The target was a putative NADPH-dependent 7-cyano-7-deazaguanine reductase from a prokaryotic double-stranded DNA virus.

Target sequence: MKEIKKEDFPFGTIMESMKGEALKKRIKKAWDWPMDKLTLVPYVGEIAQTVEYAYPELTALCPVTGIQDLYDVRIRFIPNKHIPELKSLKFYFMNYRNLPISHEHIQAKIFKEFRQQIEPMFLEVELLVAVRGGIYTKVQYGE

The starting design was a minibinder of 80 residues: GRPYFRKPKNPRDARRYRRLRREFRRLKREFRRVSREYHRLAANPNKGGPNGRKLKYYSREYNRLVQQIARVYRQMRRLQ

Co-folded model of the target and the binder:
Amino acid sequence: MKEIKKEDFPFGTIMESMKGEALKKRIKKAWDWPMDKLTLVPYVGEIAQTVEYAYPELTALCPVTGIQDLYDVRIRFIPNKHIPELKSLKFYFMNYRNLPISHEHIQAKIFKEFRQQIEPMFLEVELLVAVRGGIYTKVQYGE
Amino acid sequence: GRPYFRKPKNPRDARRYRRLRREFRRLKREFRRVSREYHRLAANPNKGGPNGRKLKYYSREYNRLVQQIARVYRQMRRLQ
């Protein structure tokens, strides 16, 4: 994964002054940030099944403050031809540790990138946010 | 993105594909609702009383919908 440097996502007064198109460009930069690929393993099972991965150690940065956000991410899917090799999935999650990205965008990015690579028959990504500043957030999507 | 299959050129296969795609979307909508309810009940299992009966019902529906989703998906793939 491309290393994230301080000048890629400035914080403080610079971030707080961003509005309109500048803010949108910063958000889009995080959204489009290239992550490592999942290693695909053939799924040869003859039964239809649901697989759930739970990863309680997902971290990223608050896009405004740069303070660490902590997540419990759950990925539930019905395998088609592939499942992810689990070490590559762990490294994929670790790629987020220095990325400034909102709760809503990190959930959507994981959903999009898992779906594009694994191509499951059904996918749901659920994200539980550890309490930060007394706000509890749950973000989820499936199709 | 993608993951819809391409519409077959043969008109008969195209009609069958459209029916299957509608059914597939319907099944996934129902599965999202059932999956959400199942996981809510499973996270909070009061095995006695009404919640236990609801969990058993949603567990059966969950498994039934997984099989139906897989069946329709494979039928759509065969039309490619």

All structures and binding outcomes here came from computation, and none was measured.

The site lay mostly on the target's strands and neighbouring loops. It combined the hydrophobic I78, M121 and F122 with polar residues such as T50, R76, N80, E124 and E143. The binder began with two helices across this surface and its N-terminal loop near the target's R115. Each trial edited the current lead, the best design up to that point, and was compared with it.

## Trial 1

P3T + F31K + V66A + A70V was predicted to impair binding severely. The model could not place this variant reliably, so its contacts were unknown. In the starting design, the binder's F31, on the first helix, rested against the target's F122. Putting a charged lysine beside that ring was a plausible cause, though any of the edits could have contributed.

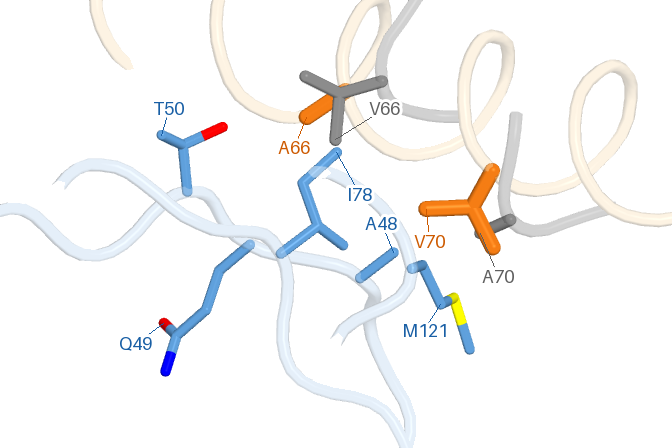
V66A and A70V are shown near the target's A48, T50, I78 and M121, with old side chains gray, new ones orange and target residues blue. Here and below, any dashes link polar atoms that lie close in one sampled model; the text follows the consensus of the predictions, so the two can differ.

## Trial 2

F24Y + R32E + I69V + Y73F brought a large predicted loss and no dependable pose. On the binder's second helix, Y73 had hydrogen-bonded to the target's N80 and I69 had leaned on its I78. Phenylalanine lacks the hydroxyl for that bond, and valine has less reach. R32E also put a negative charge near the target's acidic E124.

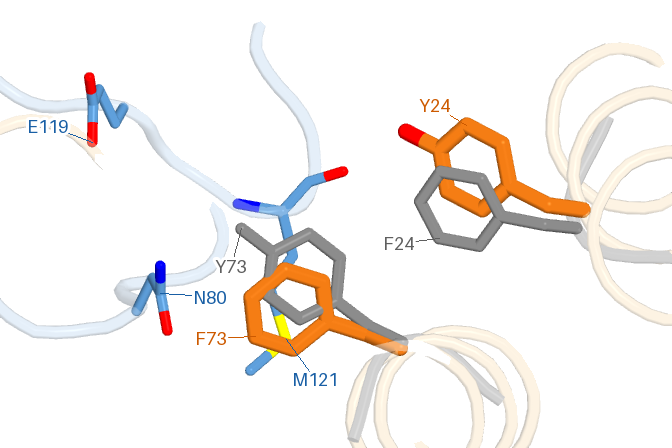
Y73F and F24Y, laid onto the earlier design's pose, appear with the target's N80, E119 and M121.

## Trial 3

With F24W + F31I + Y62F + R77K, the design was far less likely to bind, by the model. Its placement was uncertain. The edits removed the binder's ring at 31, beside the target's F122, and the hydroxyl of Y62, which had bonded to the target's T50. They also replaced the arginine bonded to the target's N80. The starting design remained the current lead.

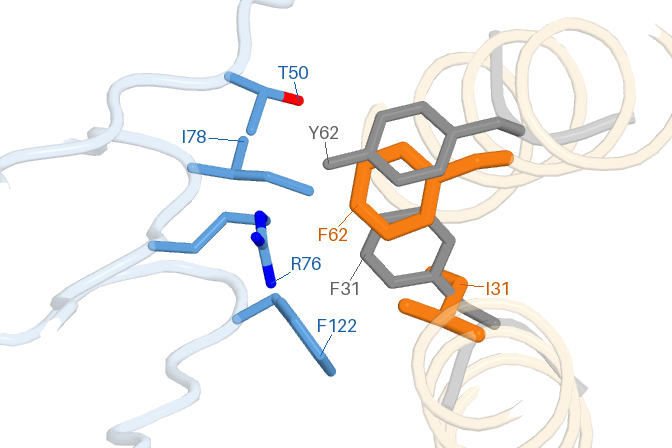
F31I and Y62F are drawn with the target's T50, R76, I78 and F122.

## Trial 4

K28R + A70V was predicted to improve binding. On the first helix, arginine lay against the target's F122 and E143, as lysine had. On the second, alanine had touched only the target's M121, whereas valine also reached A48, suggesting that its extra methyl groups filled spare hydrophobic space.

Elsewhere, the binder's H39 gained a hydrogen bond to the target's R76, while its Q67 lost one to the backbone of the target's A48. Neither edit could take sole credit, and both were carried forward.

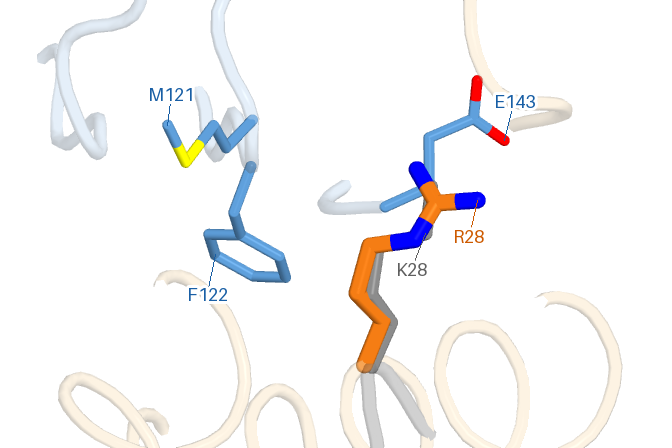
K28R is shown beside the target's M121, F122 and E143.

## Trial 5

R32F + V66A gave a predicted gain. The binder's R32 had contacted the target's F122 and G142, bonding to the glycine's backbone. Phenylalanine gave up that bond but extended the contact to E124, Q140 and Y141. A flat ring probably suited this stretch of strand, where glycine leaves the backbone exposed.

Alanine at 66 only grazed the target's A48, T50 and I78, which valine had pressed against. Yet the binder's F31 now reached I78 and its Q67 met A48, so the smaller residue may have let the helices settle differently. This became the current lead.

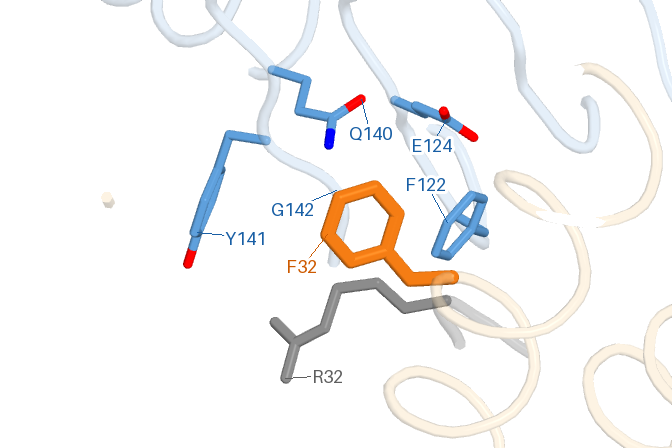
R32F appears with the target's F122, E124, Q140, Y141 and G142.

## Trial 6

G1K + Y4F + F24M + Y62E produced a large predicted loss. In the binder's N-terminal loop, Y4 had hydrogen-bonded to the backbone of the target's P120. Phenylalanine stayed against E119 but lost that bond, and methionine at 24 lost a faint contact with the target's M121.

Glutamate at 62 traded the tyrosine's contact with the target's T50 for a salt bridge to R76. Neither that bridge nor new hydrogen bonds elsewhere rescued the variant, perhaps because exposed polar pairs must compete with water.

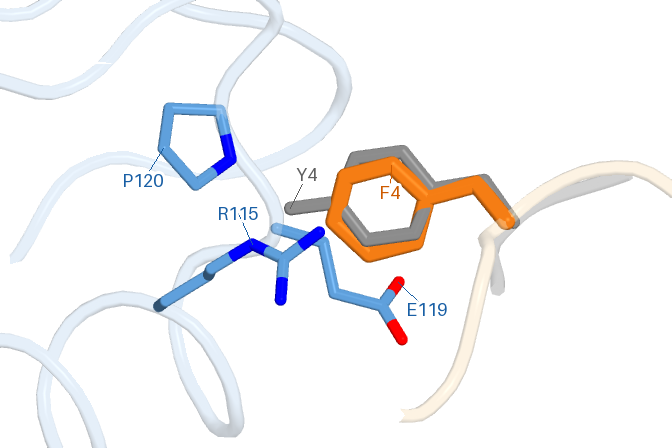
Y4F is drawn near the target's R115, E119 and P120.

## Trial 7

F31M + F32L + S35H + A66Q was predicted to impair binding greatly. No reliable arrangement emerged. Both binder rings flanking the target's F122 were gone, and bulky histidine replaced the serine that had bonded to the target's E124. Glutamine at 66 may also have crowded the interface.

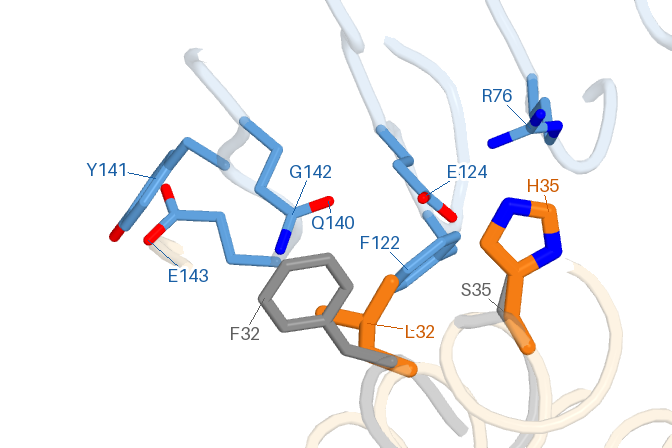
F32L and S35H, overlaid on the earlier design's pose, are shown with the target's R76, F122, E124 and G142.

## Trial 8

R2V + F32I made the design less likely to bind, by the model. Valine lost the salt bridge from the binder's R2 to the target's E119. Isoleucine kept contact with the target's F122 and G142 but no longer reached E124, Q140 or Y141, suggesting that a branched chain could not cover what the ring had. The binder's S35 also lost its bond to the target's E124, although R36 formed a salt bridge there.

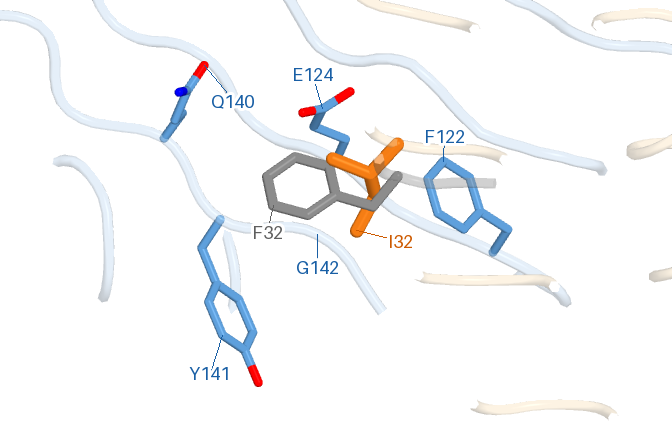
F32I is shown against the target's F122, E124, Q140, Y141 and G142.

## Trial 9

For R2T + Q67M + Y73R + R74P, the predicted loss was large. The model found no convincing pose. The binder's Y73 had both bonded to the target's N80 and rested on M121, a double role that arginine might fill poorly. Proline at 74, unable to donate a backbone hydrogen bond, could also have distorted the second helix.

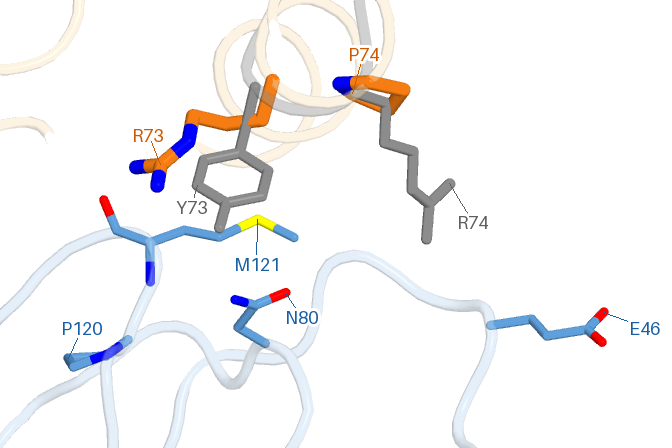
Y73R and R74P, placed on the earlier design's pose, appear near the target's E46, N80 and M121.

## Trial 10

R36L + I69P left the design much less likely to bind, by the model. The complex could not be modelled with confidence. The binder's R36 had lain against the target's Q140, and its I69 against I78. Proline was the likelier culprit, since it would both shrink a hydrophobic contact and interrupt the second helix.

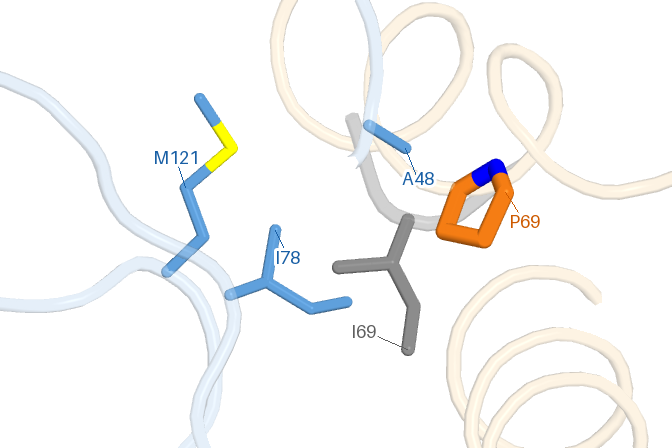
I69P is drawn with the target's A48, I78 and M121.

## Trial 11

Y4D + F32V + Y62R + A66E was predicted to impair binding heavily, and its position on the target was unresolved. Three binder rings disappeared at once. Charge may have added to the cost: aspartate at 4 would lie near the target's E119, arginine at 62 near its R76, and glutamate at 66 beside its hydrophobic I78.

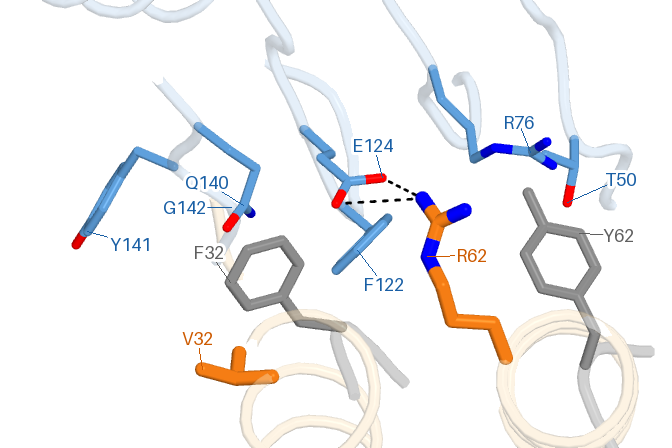
F32V and Y62R are shown with the target's T50, R76, F122 and G142.

## Trial 12

F31Y + A66S led to a large predicted loss, with no trustworthy pose. Each edit added only a hydroxyl, but the binder's F31 and A66 both faced the target's I78. A hydroxyl buried there might shed its water without finding a partner. The trial could not show whether one edit or both were responsible.

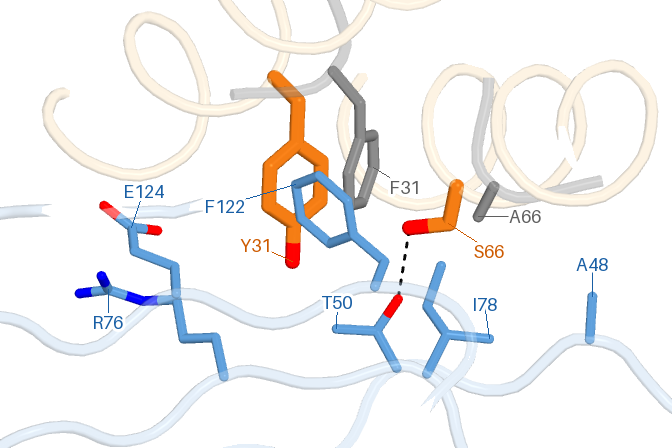
F31Y and A66S appear around the target's A48, T50, I78 and F122.

## Trial 13

R21K + R28K + F32R + V70A was predicted to impair binding sharply. The binder's position 21 made no lasting target contact either way, and the other edits restored starting residues. Lysine at 28 kept the same neighbours. Arginine at 32 regained its bond to the target's G142 backbone but gave up E124, Q140 and Y141, while alanine at 70 lost the target's A48. Broad contact appeared to matter more than the recovered bond.

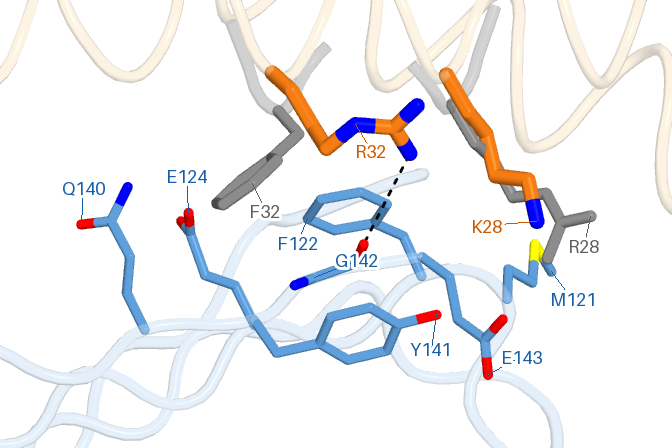
F32R and R28K are drawn with the target's F122, E124, G142 and E143.

## Trial 14

Y4H + R28G + F31L + R36Y resulted in a large predicted loss. The model could not settle on a placement. Glycine removed the binder side chain that had spanned the target's F122 and E143, and may have loosened the first helix. Leucine at 31 kept hydrophobic character but lacked the ring that had met the target's I78 and F122.

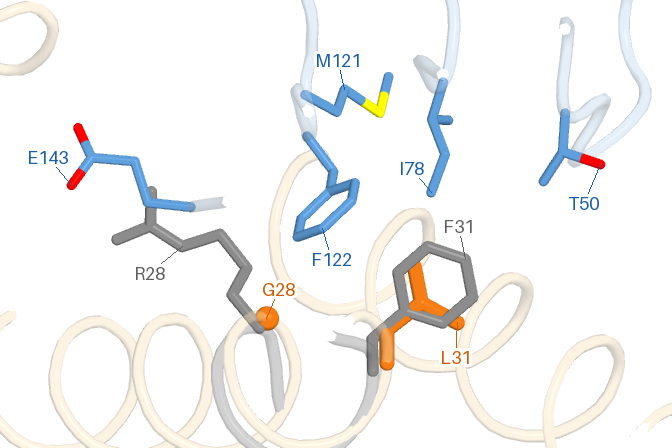
F31L and R28G, superimposed on the earlier design's pose, are shown near the target's I78, F122 and E143.

## Trial 15

After G1K + R28L, the design was far less likely to bind, by the model. Leucine still touched the target's F122 and E143, and position 1 lost only a faint contact with the target's R115. Those contacts did not explain so large a drop. One possibility was that the binder needed a positive charge at 28, beside the target's E143.

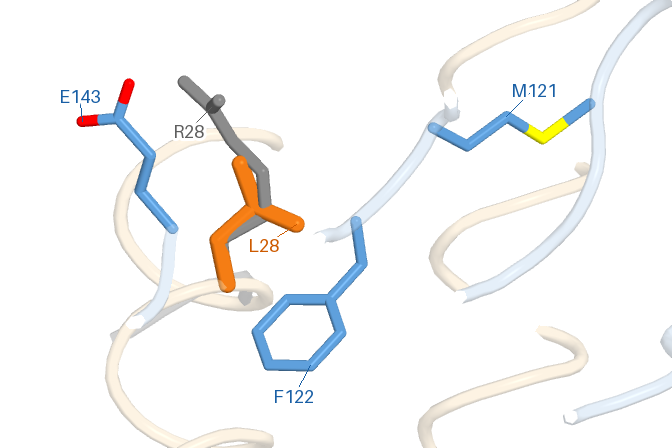
R28L appears beside the target's M121, F122 and E143.

## Trial 16

R36Q + N44H + N63Q + R71S was predicted to improve binding. The binder's positions 44, 63 and 71 had no persistent target contact before or after. Glutamine at 36 merely brushed the target's E124 and Q140, whereas arginine had rested on Q140, and the binder's F32 lost contact with Q140 too.

Meanwhile, the backbone of the binder's G1 and R2 gained hydrogen bonds to the target's E143 and R115, respectively. The benefit may therefore have been indirect, as the edited residues' own contacts did not account for it. All four edits were carried forward.

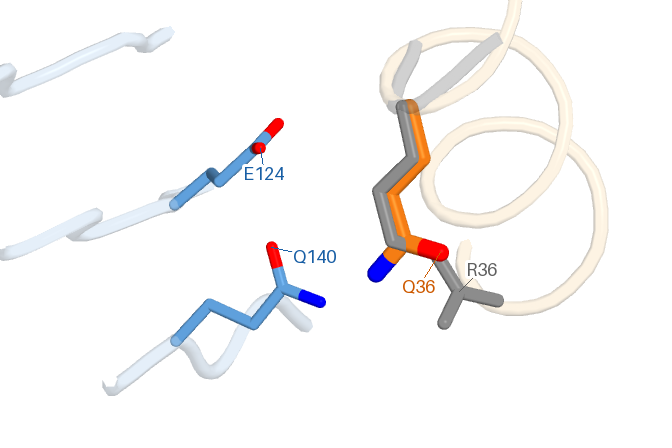
R36Q is shown with the target's E124 and Q140.

## Trial 17

R28Q + H39Y + V70A + R74Y came out as a predicted loss. Glutamine at 28 kept its neighbours and bonded to the backbone of the target's M121, but carried no charge to complement E143. Tyrosine at 39 touched the target's E52 and R76 without histidine's hydrogen bond to R76. Tyrosine at 74 reached the target's M121, yet the binder's positions 70 and 67 both lost the target's A48. The new contacts apparently did not compensate.

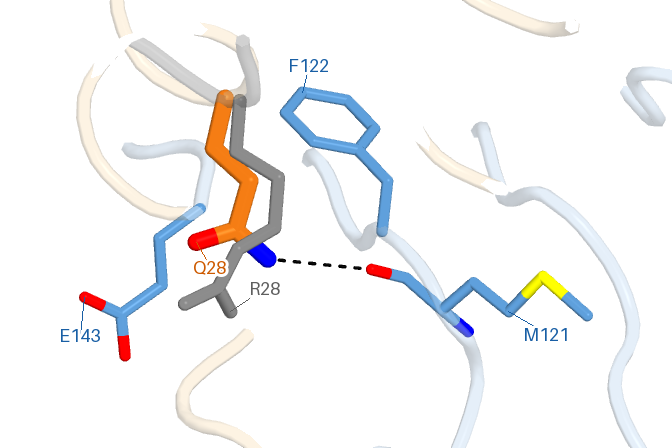
R28Q is drawn next to the target's M121, F122 and E143.

## Trial 18

Q36R + V70A was predicted to impair binding. Arginine restored contact with the target's Q140, but alanine at 70 kept only M121, and the binder's Q67 again lost the target's A48. This supported a role for valine in filling that space, although the return of arginine could also have contributed.

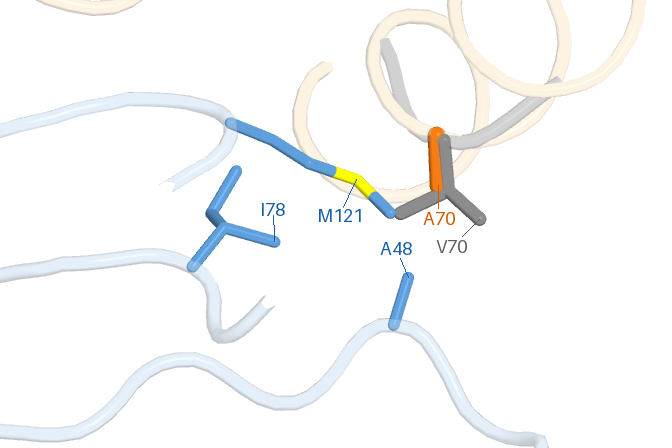
V70A is shown with the target's A48, I78 and M121.

## What the predictions favored

The best design overall came from trial 16 and carried K28R + R32F + R36Q + N44H + N63Q + V66A + A70V + R71S. Its interface was modelled with confidence, and it was far more likely to bind than the start, by the model.

Final sequence: GRPYFRKPKNPRDARRYRRLRREFRRLRREFFRVSQEYHRLAAHPNKGGPNGRKLKYYSREYQRLAQQIVSVYRQMRRLQ

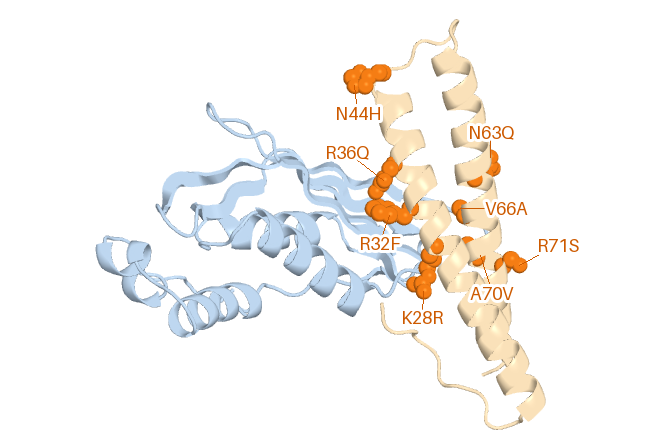
The whole final complex shows the target in pale blue and the binder in pale orange, with side chains that differ from the start as orange spheres.

Because edits always came in groups, the preferences at individual positions remained inferences. The predictions favored hydrophobic cover over the target's I78, M121 and F122. On the binder's first helix, that meant phenylalanines at 31 and 32, with arginine at 28 beside the target's E143. On the second, it meant isoleucine at 69, valine at 70 to span the target's A48 and M121, and a small nonpolar alanine at 66.

Around that core, the favored design kept binder hydrogen bonds from S35 to the target's E124, H39 to R76, Y73 to N80, and Y4 to the P120 backbone. The binder's Y62 covered the target's T50, and its N-terminal backbone bonded to the target's R115 and E143.

The predictions argued against polar or charged groups facing the target's I78, prolines in the binder's second helix, and removing the positive charge at 28. They also disfavored giving up the binder's aromatic rings, even when a salt bridge or hydrogen bond was gained in exchange.